Designing a nanobody against a Cyanovirin-N-like protein

How does a binder hold a surface where oily side chains lie among polar and charged ones? Burying the oily groups is favorable, but burying their neighbors costs hydrogen bonds to water. This site, on a Cyanovirin-N-like protein from Dothideomycetes, poses that problem. Nothing here was made or tested: structures and binding outcomes alike are computed.

Target, possibly one domain of the protein: MSFSKSSHTIALSSDSFLSAKCRTCGGEWQDSSVRLNDFLGNEDGAFQLGDRDFSLTAKDAAIEQTEDCCVLKACLRKRDGSWQEASVELDAFISNQDGELCL

Starting nanobody: QVQLQESGGGLVQPGGSLRLSCAASGSISGLNVMGWYRQTPGNQRELVATISNVGLINYADSLKGRFTISRENAENTVYLQMNSLKPEDTAIYYCKYVLFPSAREQYDYWGQGTQVTVSS

Computed backbone of the complex, before any changes:
């Protein structure tokens, strides 16, 4: 299950930590966080799931929420030194399992 | 443990096409990413393309339009369609499988590689 529809207070800190208050199966709210640098990297200006440490070559990283999605956006540095705007839909691979953010 | 079986490499003339395949067996359920990297002698492996089991796809910029990655999730098999091949595409192509049992654990598995040679 996608996390953003069952979570609130979704935030990005230290350019890499995604945090949220996630709803448990019992209806309570639980703080949870994951370090995006552990599984997201920068491949020549695009987010790459399965790589690491995207934030070391990123700027202006932010979460944009809408009714239907939760998107991580940033400018990522390319191998040629230029910067490319990139985004990835976090709900595609992050879920809330009983109050805990999981892949 | 995950085992990878690659096939589809070989010799082809410039302008030709090849389709690589890679099947993963022994995999654990969970988020995973499969893909292809290539390597020439004296150089590091470079990304060709990746695709996750949730449909996220990434390509090396220089290969967009000529190479297409696709995936059959039911059989944990990834395919790379390579069209309009050029001599500079000559390399060993490696399948990679990345498994995430949790947000804090990542396991990377590599295939043994398959040679692609593009020459007259």
């Amino acid at each position: 299950m996608s996390f953003s529809k069952s979570s609130h207070t979704i935030a990005l800190s230290s350019d890499s930590f995604l945090s949220a208050k996630c709803r448990t199966c019992g209806g309570e709210w639980q703080d949870s966080s994951v370090r995006l640098n552990d599984f997201l990297g920068n491949e020549d200006g695009a987010f790459q799931l399965g790589d690491r440490d995207f934030s070391l070559t990123a700027k202006d990283a932010a979460i944009e929420q809408t009714e239907d999605c939760c998107v991580l956006k940033a400018c990522l540095r390319k191998r040629d030194g230029s910067w490319q705007e990139a985004s990835v839909e976090l709900d595609a691979f992050i879920s809330n399992q009983d109050g805990e953010l999981c892949l | 443990q995950v085992q990878l079986q690659e096939s589809g490499g070989g010799l082809v003339q410039p302008g030709g096409s090849l389709r690589l395949s890679c099947a993963a067996s022994g995999s654990i359920s969970g988020l995973n990413v499969m893909g292809w990297y290539r390597q020439t002698p004296g150089n590091q492996r470079e990304l060709v393309a990746t695709i996750s089991n949730v449909g996220l796809i990434n390509y090396a910029d220089s290969l967009k339009g000529r190479f297409t990655i696709s995936r059959e999730n039911a059989e944990n098999t990834v395919y790379l369609q390579m069209n309009s091949l050029k001599p500079e595409d000559t390399a060993i192509y490696y399948c990679k499988y990345v498994l995430f049992p949790s947000a804090r654990e990542q396991y990377d598995y590599w295939g043994q590689g398959t040679q692609v040679t593009v020459s007259s």

Numbering is sequential along each chain, not by an antibody scheme. Initially, the binder's CDR loops cover target F39, L49, G50, F93 and L103. Binder T50 and N58 hydrogen-bond to target Q48, and framework D61 forms a salt bridge with target K78. Each round mutates the incumbent, the best design so far.

Q: If we introduce V33M, does predicted binding go down?

A: Yes, it drops sharply. In CDR1, V33 rests against target L49; with methionine, no reliable complex emerges. The longer chain may not fit where compact valine does.

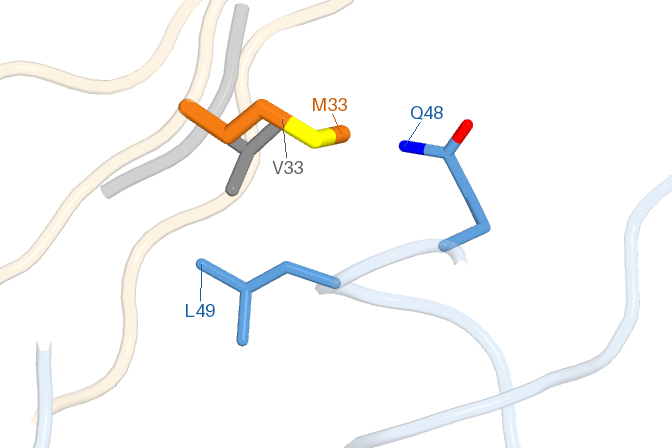
V33M beside target Q48 and L49, with the old side chain gray, the new one orange and target residues blue. Throughout, dashed lines are the polar contacts of just the one model drawn; some don't hold up in repeat predictions, and the text doesn't count them.

Q: Does V98N gain or lose predicted affinity against the incumbent?

A: It loses heavily. V98 in CDR3 only grazes target G50, yet the asparagine variant cannot be placed with confidence. So faint a contact does not explain the loss; perhaps valine supports the loop's shape.

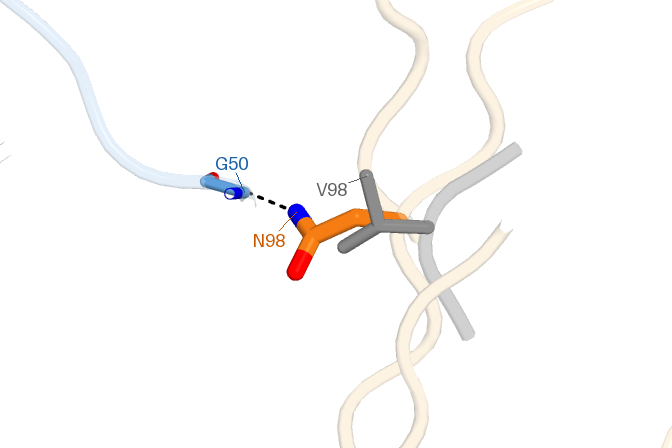
V98N near target G50.

Q: Is Q106W a predicted upgrade?

A: No, it's a downgrade. Q106 in CDR3 hydrogen-bonds to the backbone of target G50. Tryptophan spreads across G50, D51 and R52 but loses that bond, and its rigid ring apparently offers too little in return.

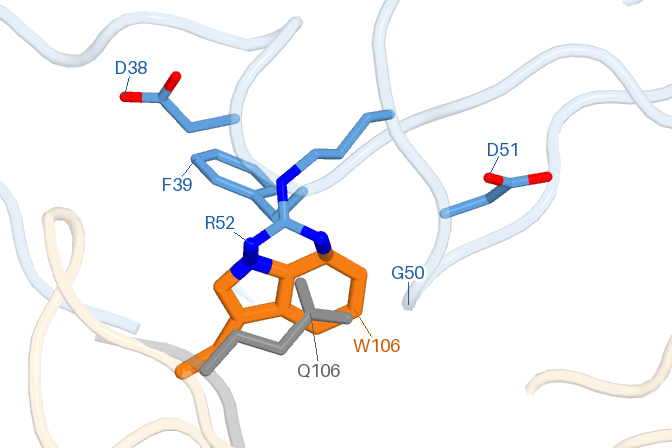
Q106W with target F39, G50, D51 and R52.

Q: With L31W and A103M together, would the modelled grip loosen?

A: Yes, greatly. L31 in CDR1 nestles against target L49, F93 and L103, and A103 in CDR3 also meets target L103. Enlarging both leaves no dependable binding arrangement. Crowding is plausible, but neither mutation can be blamed individually.

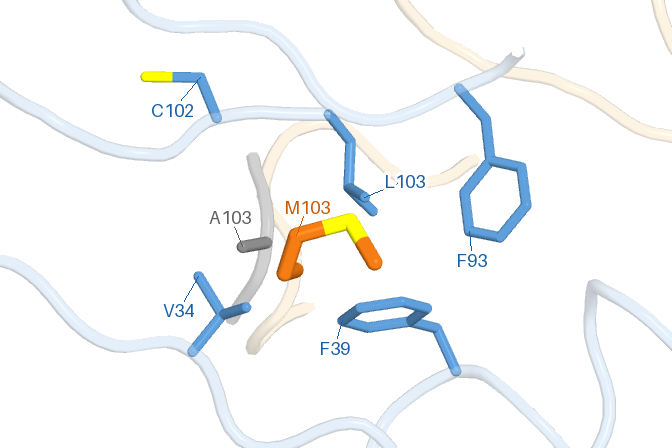
A103M laid onto the earlier design's pose, with target V34, F39, F93 and L103.

Q: In your view, is S102M a gain or a loss for predicted binding?

A: Seemingly a large loss. S102 in CDR3 scarcely reaches target L103, yet methionine leaves the complex uncertain. The contacts do not tell us why.

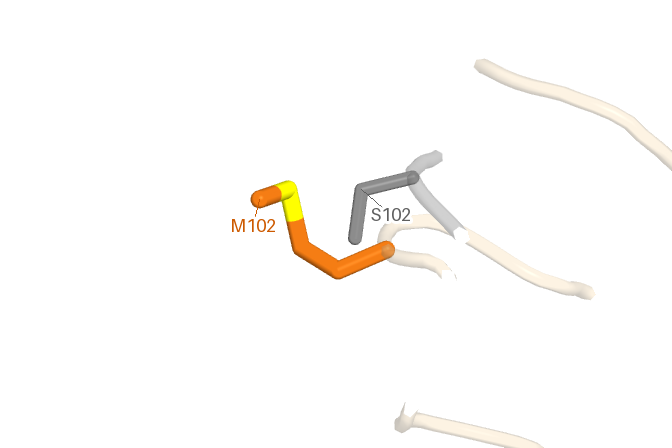
S102M, with no target residue close enough to draw.

Q: If we introduce L31G, does computed binding fall?

A: Yes, steeply, and no convincing complex remains. Glycine removes the side chain that meets target L49, F93 and L103, and makes the backbone more flexible. Either effect could undermine CDR1's hold on this oily patch.

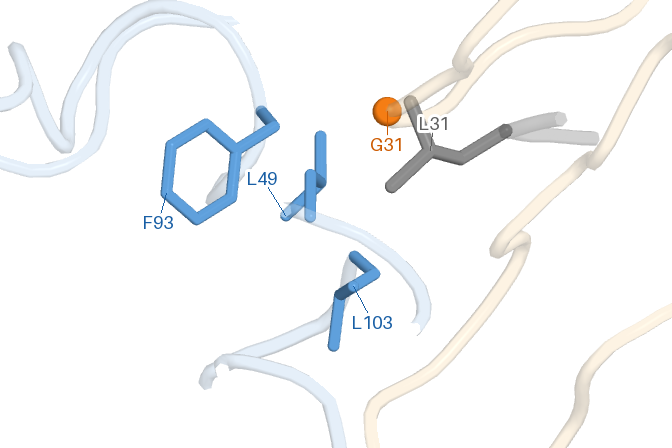
L31G with target L49, F93 and L103.

Q: Does S52A gain or lose predicted affinity?

A: It gains, and becomes the incumbent. Both serine and alanine at this CDR2 position just brush target L49, but binder N58 now also hydrogen-bonds to the backbone of target F47. Shedding a hydroxyl beside leucine may let the loop settle more closely.

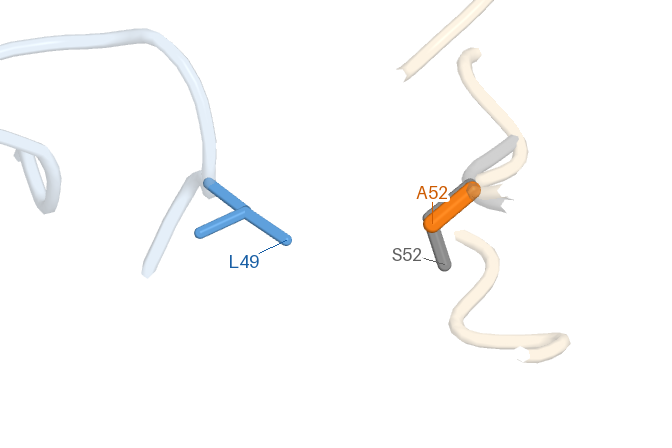
S52A near target L49.

Q: Is S102N a predicted upgrade over the new incumbent?

A: No, it's a downgrade, so serine stays. Asparagine makes the same glancing contact with target L103, which leaves the decline unexplained.

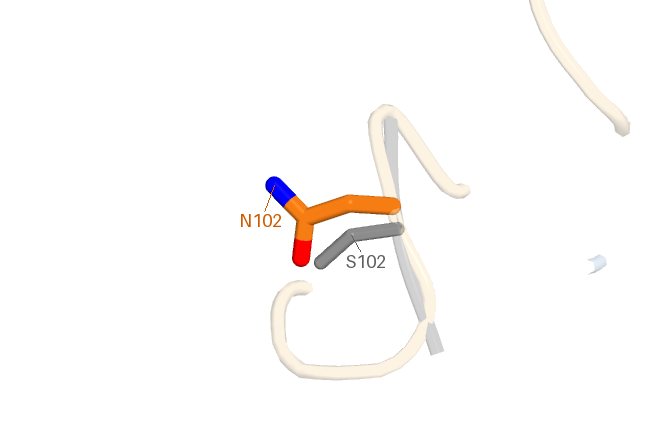
S102N, with no target residue near enough to show.

Q: If we made F100I, would the modelled grip loosen?

A: No, it would tighten, and we carry the mutation forward. In CDR3, F100 touches target F39, L49, G50 and L103. Isoleucine keeps only L49, while binder A103 picks up target F39. Removing the ring may let the loop fit better as a whole, even though this residue touches less.

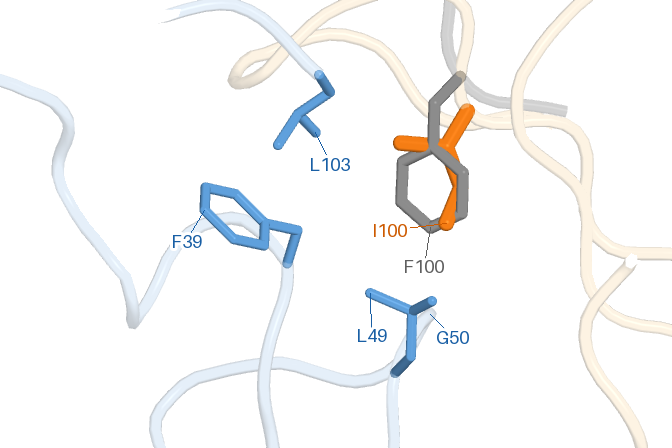
F100I with target F39, L49, G50 and L103.

Q: Would you call S102N with Q106L a gain or a loss for predicted binding?

A: Seemingly a gain, and both join the incumbent. N102 still only skims target L103. L106 gives up glutamine's hydrogen bond but lies against target F39, G50, D51 and R52, and nonpolar contact with F39 could repay that loss. S102N alone hurt an earlier design, but Q106L is never tried alone, so the credit stays with the pair.

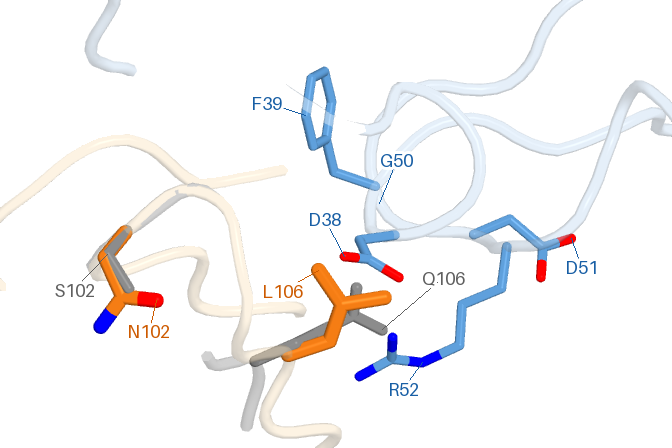
Q106L and S102N, with target F39, G50, D51 and R52.

Q: If we introduce L106M, does predicted binding go down?

A: No, it holds about steady, and leucine stays. Methionine covers the same target residues, although binder I100 loses a contact it has acquired with target G50. Either medium-sized nonpolar chain seems to suit this spot.

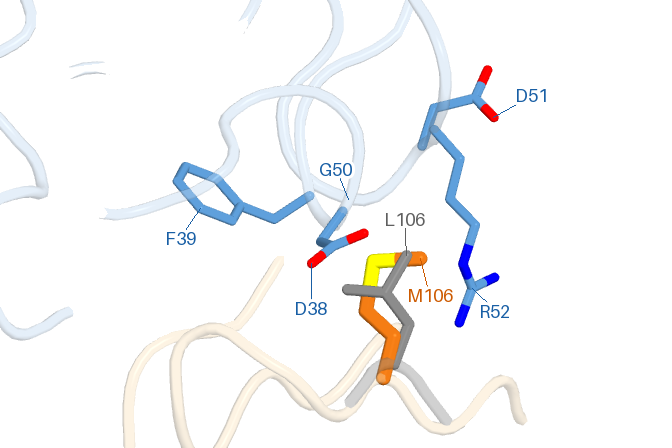
L106M with target F39, G50, D51 and R52.

Q: Does A103R gain or lose computed affinity?

A: Neither; affinity is roughly conserved, and we keep alanine. A103 by now touches target V34, F39 and L103. Arginine retains these, hydrogen-bonds to the backbone of target S33 and L101, and forms a salt bridge with target E100. The cost of shedding water and immobilizing a long chain may cancel those additions.

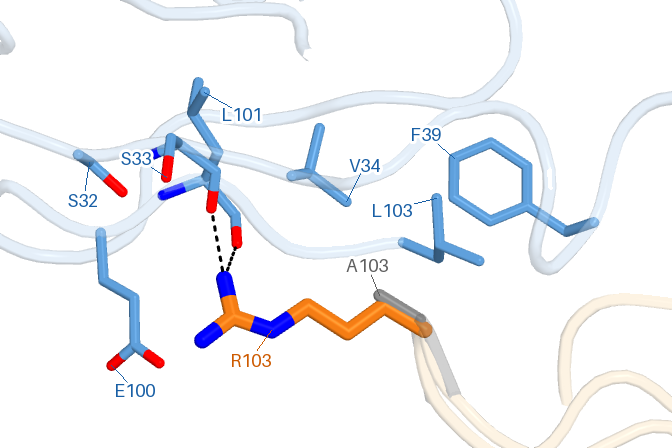
A103R with target S33, V34, F39, E100, L101 and L103.

Q: Is L31I an upgrade in predicted binding?

A: No, it's a sideways move, so leucine remains. Isoleucine keeps target F93 and L103 but releases L49, which binder L56 takes up. Binder A103 also loses target L103. With similar oily bulk, the contacts seem to redistribute at little cost.

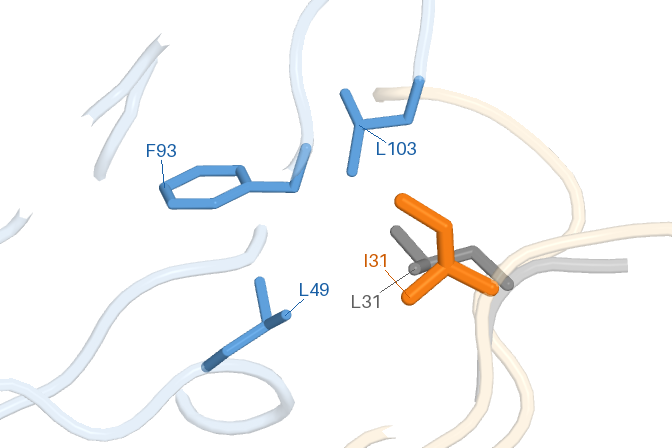
L31I with target L49, F93 and L103.

Q: With L56D, would the modelled grip loosen?

A: Yes, drastically. L56 in CDR2 leans on target A92 and F93, in a helix; with aspartate, no trustworthy complex forms. A carboxylate against this nonpolar surface would probably lose water without finding a partner.

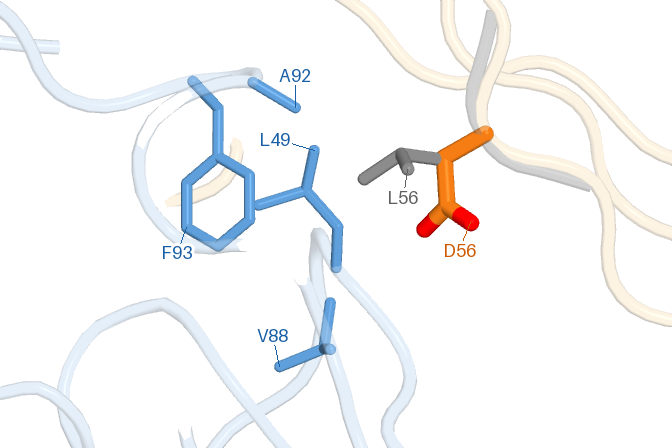
L56D laid onto the earlier design's pose, with target L49, V88, A92 and F93.

Q: Is L31Y with V33W a predicted gain or a loss, would you say?

A: Seemingly a severe loss. Both original CDR1 residues meet target L49, and with two aromatic rings in their place the binding arrangement becomes uncertain. Overfilling is a reasonable guess, though we cannot separate the mutations.

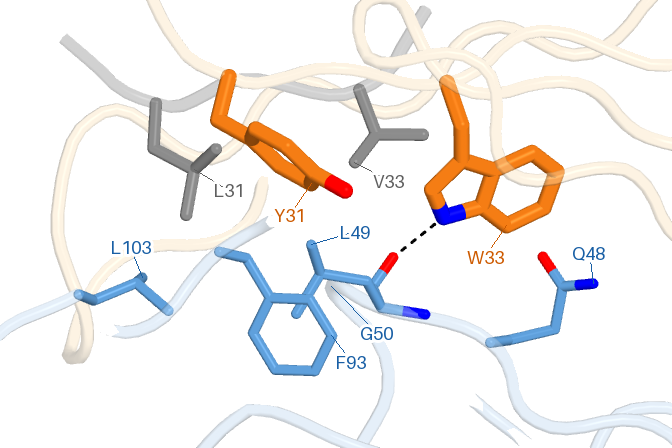
L31Y and V33W with target Q48, L49, G50, F93 and L103.

Q: If we introduce N58E, does predicted binding go down?

A: Yes, it drops, so asparagine stays. N58 in CDR2 hydrogen-bonds to target Q48 and the F47 backbone. Glutamate, longer and unable to donate hydrogen bonds, merely brushes target A46, F47 and Q48. Binder D61 no longer sits close to the like-charged target D44, but that relief apparently cannot cover the lost bonds.

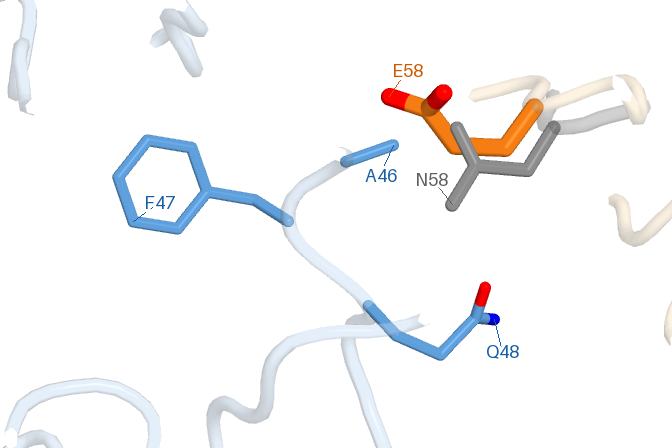
N58E with target A46, F47 and Q48.

The best design overall carries S52A, F100I, S102N and Q106L. It is predicted to bind far better than the start, with a confidently modelled interface.

Its sequence: QVQLQESGGGLVQPGGSLRLSCAASGSISGLNVMGWYRQTPGNQRELVATIANVGLINYADSLKGRFTISRENAENTVYLQMNSLKPEDTAIYYCKYVLIPNARELYDYWGQGTQVTVSS

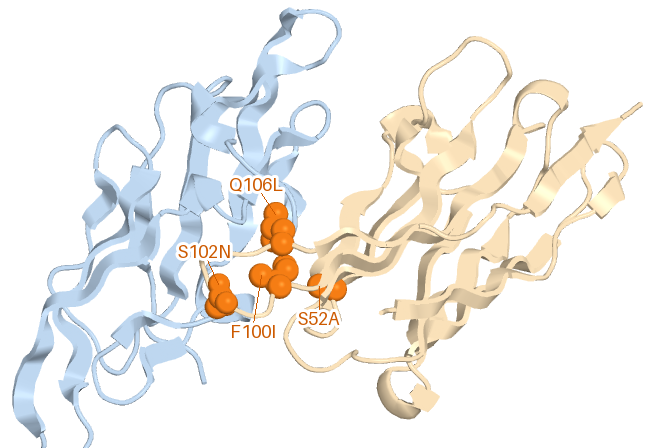
The final complex, target pale blue and binder pale orange, with side chains that differ from the start as orange spheres.

So what does this target want? The predictions favor modest nonpolar side chains over target L49, F93 and L103: leucine or isoleucine at binder position 31, valine at 33 and leucine at 56, with alanine at 52 nearby. In CDR3 they favor valine at 98, isoleucine at 100, and leucine or methionine at 106, toward target F39 and the G50 loop. Alanine suffices at 103. Binder N58 supplies hydrogen bonds to target F47 and Q48, while the T50 hydrogen bond and D61 salt bridge persist, untested by mutation.

The predictions discourage enlarging the CDR1 contacts, glycine at 31, acids at 56 or 58, asparagine at 98, methionine at 102 and tryptophan at 106. They support N102 only alongside L106. Throughout, they seem to favor a close fit over simply adding contacts.